Interviewer: The target is an ArsR family regulatory protein from Actinomycetes: MNPAGVDPFDELAATWFKGLAEPNRVSIVRHLLSGEHRVTDLVEHVGLAQSTVSAHVAVLRRAGMLSSHVHGRATYYALAHPDEIRALLDLVPRGHDASH

The starting binder is an antibody Fv, numbered sequentially along each chain: VH: EVQLQESGPSLVKPSQTLSLTCSVTGDSISKRGWSWIRKFPGNKLEYMGYILSSGGTLYHPSLKSRISITRDTSKNQYYLQLNSVTTEDTATYYCARFSLDYWGQGTSVTVSS VL: DIVLTQSPATLSVTPGDSVSLSCRASQSVSSELHWYQQKSHESPRLLIKYASTLESGIPSRFSGSGSGTDFTLSINSVETEDFGMYFCQQDYGQPYTFGGGTKLEIK

The two are predicted to dock like this:
Amino acid sequence: MNPAGVDPFDELAATWFKGLAEPNRVSIVRHLLSGEHRVTDLVEHVGLAQSTVSAHVAVLRRAGMLSSHVHGRATYYALAHPDEIRALLDLVPRGHDASH
Amino acid sequence: EVQLQESGPSLVKPSQTLSLTCSVTGDSISKRGWSWIRKFPGNKLEYMGYILSSGGTLYHPSLKSRISITRDTSKNQYYLQLNSVTTEDTATYYCARFSLDYWGQGTSVTVSS
Amino acid sequence: DIVLTQSPATLSVTPGDSVSLSCRASQSVSSELHWYQQKSHESPRLLIKYASTLESGIPSRFSGSGSGTDFTLSINSVETEDFGMYFCQQDYGQPYTFGGGTKLEIK
Repeated sequence: MNPAGVDPFDELAATWFKGLAEPNRVSIVRHLLSGEHRVTDLVEHVGLAQSTVSAHVAVLRRAGMLSSHVHGRATYYALAHPDEIRALLDLVPRGHDASH
Repeated sequence: EVQLQESGPSLVKPSQTLSLTCSVTGDSISKRGWSWIRKFPGNKLEYMGYILSSGGTLYHPSLKSRISITRDTSKNQYYLQLNSVTTEDTATYYCARFSLDYWGQGTSVTVSS
Repeated sequence: DIVLTQSPATLSVTPGDSVSLSCRASQSVSSELHWYQQKSHESPRLLIKYASTLESGIPSRFSGSGSGTDFTLSINSVETEDFGMYFCQQDYGQPYTFGGGTKLEIK
């Protein structure tokens, strides 16, 4: 245990999980499994205002889940850790009825 | 160029343990996830499980009690162990990168007395 | 488990024909559906990822479409090297599953 309180790994892990603690961000992340996208592509996918999608992208980027590059005049985002994202989604329990 | 190659026995007796090795060149196994898949007679493919770069594993529910996927990063190899085999485990076994973009050549395994 | 049903089981064509292969999922897999080719005595080869994205090095005569439950692999002007087995595969949910395959054969 860190003498100053919170273990550095626990802080890292919490930041990572907070990035996914919102349904639209999970949807964005799942879409990015298919490859890189601009914010406008993600807007079409989730159907939210562009400013809202940009805010979600900023949260994901700060959590360390995204990489980016510039292509022409647009910024494209991709998952920095696609294997780990797929594996996390695999661990989410799926119920076998509608009550979940 | 990423290349994967399976090795191990072609014949295993029922109730024994099947052990296979995947040797990887052109990529570091510590940086990615890796999978085992098998193809039964009759062209039925089954995804068996994976090992992540972290060392975490996930297995097909029907195999969970008998399967182990492990790795040795110093040899750039990962392994399949399947316990208590029956004739129903007769298949061609493939190793593959997690995204299933690179596959080994496959190794045919027969379970027979 | 998510069942992938491929049809037809066998498709007999002449080189130059254009064809479509169907994969139907028992529940939505969003766009997490991939297509593989496997020729005799070879390992599977990724053709199309995420329903419609052509894998690098795959000829442009191959294309994919669909989302949710209904997916199509299209081959425009089949060439002699295209004969073999075609499988769809989903990684939307565990266990990951493959379809039963479509055999593309020369008429």

How does it sit?

Designer: The heavy chain meets target D83, E84, R86, A87 and D90 along a helix. The light chain shares R86 and D90, and reaches target R30, L33, S34 and loop residue R94. These structures and all outcomes are computed, so experiments might show different effects on binding.

Interviewer: What does heavy F98→M, in CDR-H3, do?

Designer: It is expected to help, and becomes the incumbent. Methionine lies against target D83 and R86 as phenylalanine does, while light Y92 leaves target R30. A flexible chain may fit better, though the contacts don't establish why.

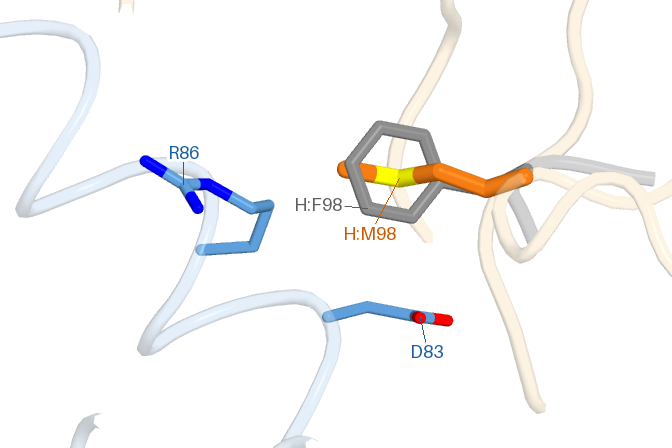
Heavy F98→M beside target D83 and R86, with the old side chain gray, the new orange and target residues blue. In every panel, a dashed line is a polar contact in that particular model; a bond that most other predictions lack is treated as absent in the text.

Interviewer: And heavy S53→G with light Y50→N and Y96→G?

Designer: That mutant is less likely to bind, by the model. Hydrogen bonds to target E84, the L33 backbone and D90 disappear, respectively. New contacts elsewhere apparently don't compensate, but no single substitution can be blamed.

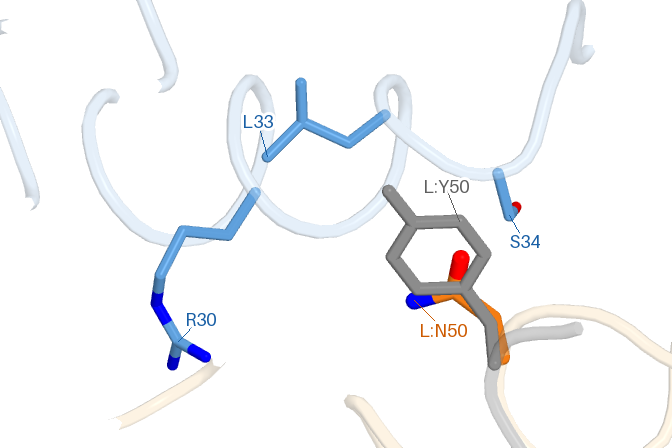
Light Y50→N with target R30, L33 and S34.

Interviewer: Light Q94→R, in CDR-L3?

Designer: The prediction is about level, so the incumbent stays. Arginine still rests on target D90 and adds a hydrogen bond to its backbone, but forms no salt bridge.

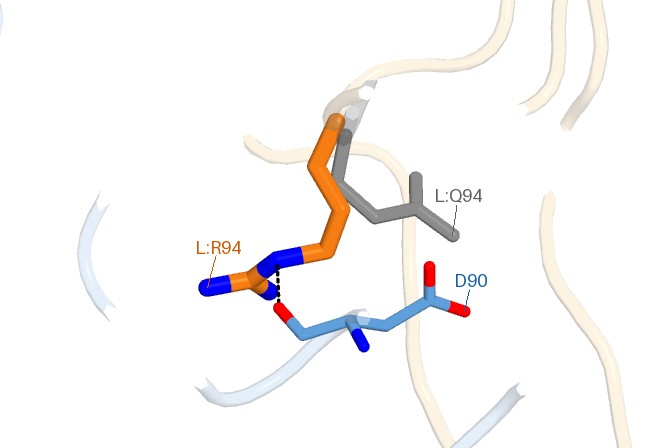
Light Q94→R beside target D90.

Interviewer: What about light D91→Y, in the same loop?

Designer: It is expected to hurt. A backbone hydrogen bond to target R86 gives way to packing, and light Y50 gains a bond to that arginine. Removing a negative charge near R86 may be the cost.

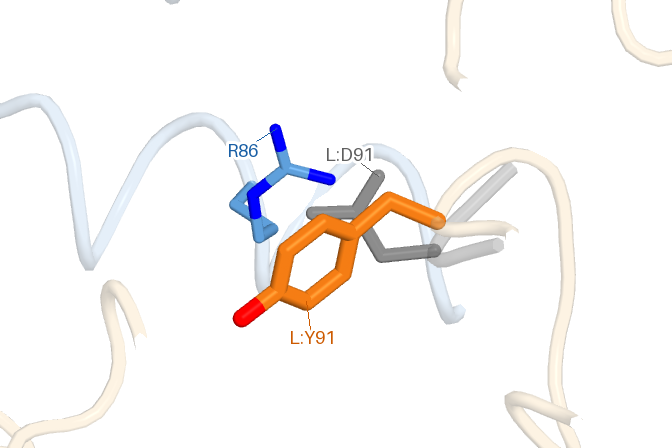
Light D91→Y beside target R86.

Interviewer: Light E32→D, Y92→F and Y96→H together?

Designer: By the model this mutant is more likely to bind, and all three carry forward. The shorter acid, in CDR-L1, keeps salt bridges to target R30 and R86. Phenylalanine trades side-chain contacts with target R94 for packing on R30, retaining the backbone bond to R94. Histidine preserves the hydrogen bond to target D90 and also touches R86. The credit can't be divided.

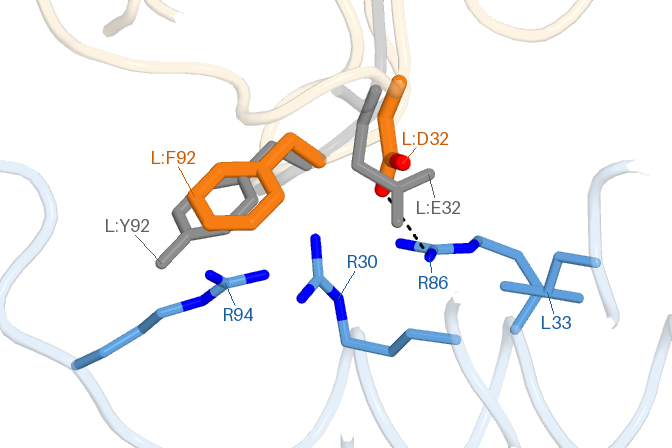
Light Y92→F and E32→D with target R30, L33, R86 and R94.

Interviewer: Heavy G33→H, in CDR-H1?

Designer: Expect it to hurt badly. Glycine's backbone bonds to target D83, whereas with histidine the model finds no convincing placement for the antibody. There may be no room for a ring.

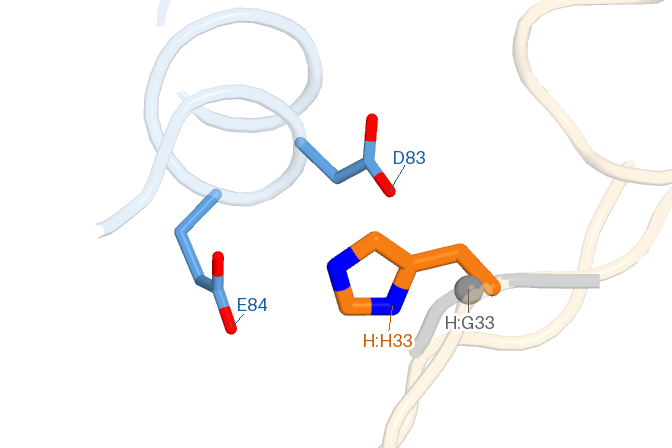
Heavy G33→H with target D83 and E84.

Interviewer: Heavy Y50→S and L52→Y, both in CDR-H2, plus light H96→N?

Designer: The model makes that less likely to bind, and the pose changes. Serine and asparagine lose touch with the target, removing their predecessors' hydrogen bonds to D90. Heavy 52 moves from target D83 and A87 to L33 and P82. Losing those D90 bonds may let the antibody shift.

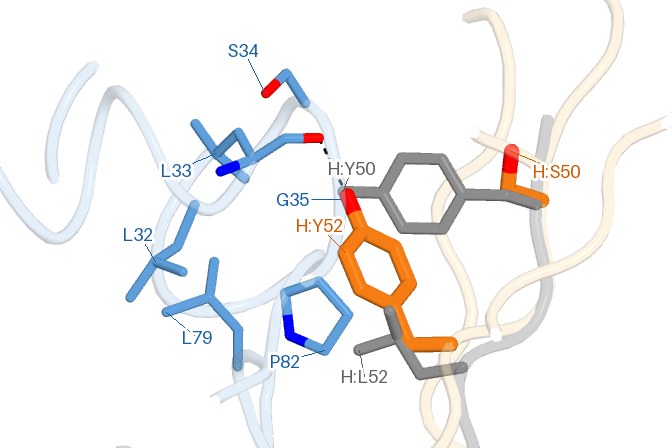
Heavy L52→Y and Y50→S, with the old binder overlaid on the new pose, near target L32, L33, S34, G35, L79 and P82.

Interviewer: Light H96→R alone?

Designer: It is expected to make little difference, so histidine stays. Arginine forms a salt bridge with target D90 but brings positive charge close to target R86. Attraction and repulsion plausibly cancel.

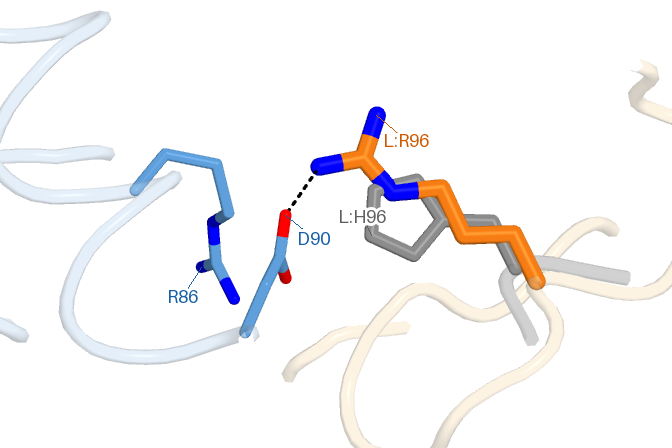
Light H96→R with target R86 and D90.

Interviewer: Light G93→E, also in CDR-L3?

Designer: This substitution is expected to help, and joins the incumbent. Glycine only grazes target R94; glutamate lies against it and hydrogen-bonds to the target's H96. Reaching that loop seems to outweigh light Q94 losing its bond to target D90.

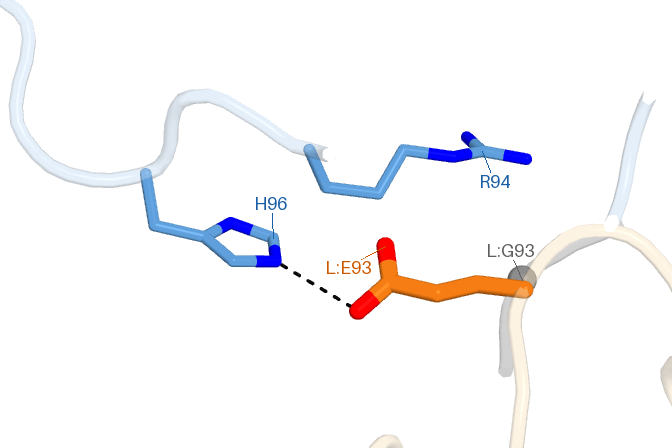
Light G93→E with target R94 and H96.

Interviewer: Heavy S53→I with light D91→R and F92→E?

Designer: Far less likely to bind, by the model. Glutamate gains salt bridges to target R30 and R94, but light S30 and D32 lose their bonds to R30. Arginine forfeits the salt bridge that light D91 makes with target R86 in the incumbent, and isoleucine cannot hydrogen-bond to target E84. The losses probably add up.

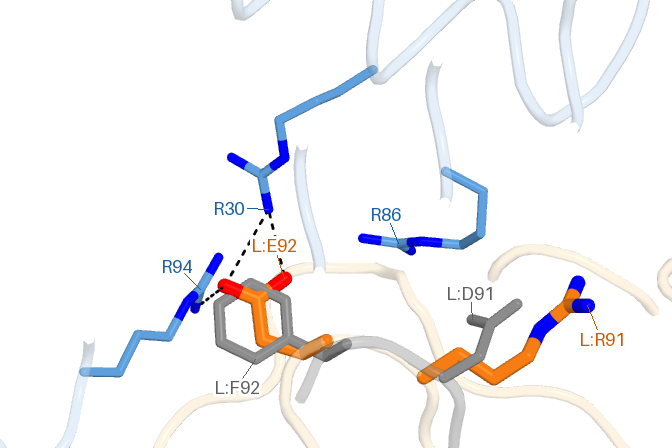
Light F92→E and D91→R with target R30, R86 and R94.

Interviewer: Light T53→K, in CDR-L2, with light E93→G and H96→Y?

Designer: The combination is expected to hurt. Lysine gains a hydrogen bond to target S34, and tyrosine keeps the one to D90, but glycine gives up the hold on target R94 and H96. That reversal is a likely contributor, given glutamate's predicted benefit alone.

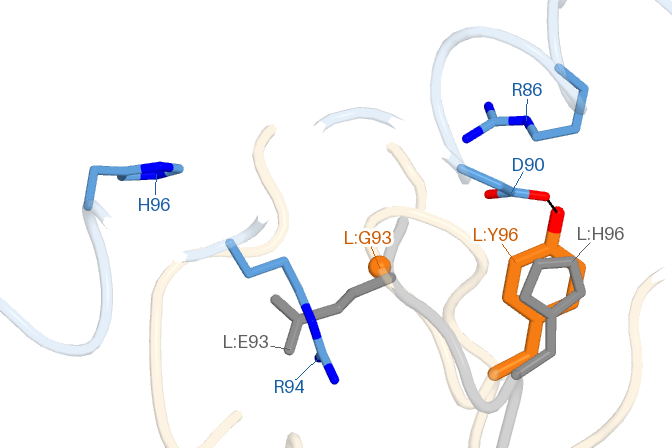
Light H96→Y and E93→G with target R86, D90, R94 and H96.

Interviewer: Heavy Y50→F?

Designer: The model rates it much less likely to bind. The ring still covers target A87, but without the hydroxyl there is no hydrogen bond to D90, which suggests that bond matters greatly.

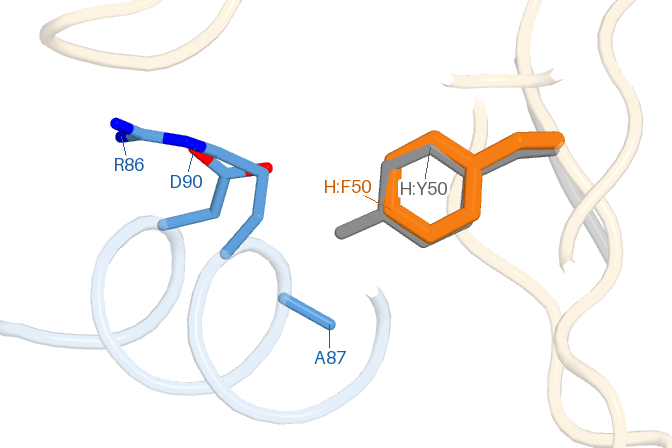
Heavy Y50→F with target R86, A87 and D90.

Interviewer: And heavy Y50→W?

Designer: It too is expected to hurt, though less severely. Tryptophan keeps both the packing on target A87 and a hydrogen bond to D90. The contacts don't explain the shortfall; perhaps the larger ring fits less well.

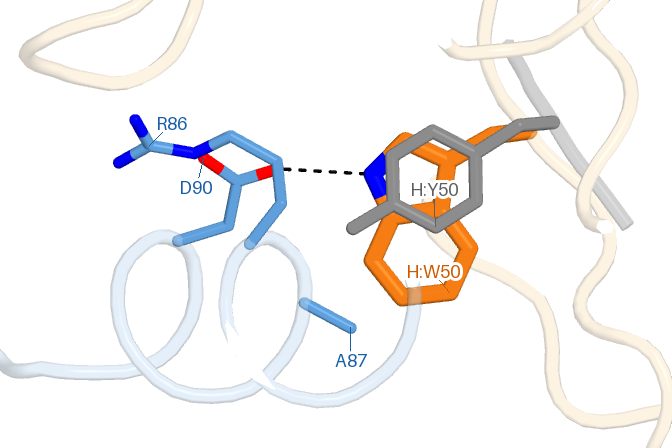
Heavy Y50→W with target R86, A87 and D90.

Interviewer: Heavy G33→Y?

Designer: That is expected to hurt greatly. Tyrosine presses on target D83, E84 and A87, but the backbone bond to D83 goes, and heavy L52 and S53 lose their contacts. As with histidine, bulk seems to obstruct a close approach.

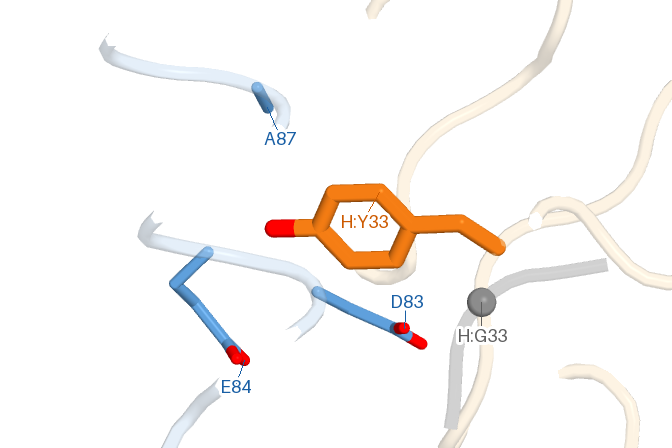
Heavy G33→Y with target D83, E84 and A87.

Interviewer: Light D32→A?

Designer: Binding becomes less likely, by the model. Alanine, short and uncharged, loses the salt bridges to both target R30 and R86, the probable cause.

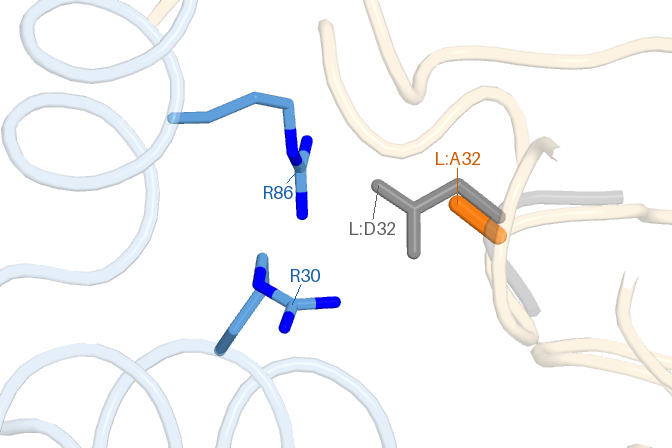
Light D32→A with target R30 and R86.

Interviewer: Which design comes out best?

Designer: The incumbent, carrying heavy F98→M and light E32→D, Y92→F, G93→E and Y96→H. By the model it is far more likely to bind than the start, with moderate confidence in its interface.

Its sequences are: VH: EVQLQESGPSLVKPSQTLSLTCSVTGDSISKRGWSWIRKFPGNKLEYMGYILSSGGTLYHPSLKSRISITRDTSKNQYYLQLNSVTTEDTATYYCARMSLDYWGQGTSVTVSS VL: DIVLTQSPATLSVTPGDSVSLSCRASQSVSSDLHWYQQKSHESPRLLIKYASTLESGIPSRFSGSGSGTDFTLSINSVETEDFGMYFCQQDFEQPHTFGGGTKLEIK

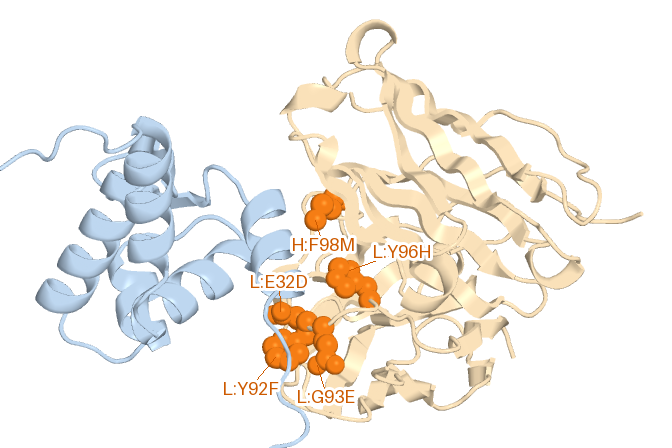
The final complex, with the target pale blue, the binder pale orange and side chains differing from the start as orange spheres.

Interviewer: So what does this target want?

Designer: The predictions favor acids facing its basic residues: light D32 between target R30 and R86, light D91 beside R86, and light E93 reaching target R94 and H96. They favor hydrogen-bond donors for target D90, especially heavy Y50, with light H96 alongside. Heavy M98 suits target D83 and R86, and heavy G33 lets the backbone approach D83. Avoid rings at heavy 33, losing the hydroxyl at heavy 50, and removing the acids near target R86. Adding arginine beside target D90 brings no predicted gain.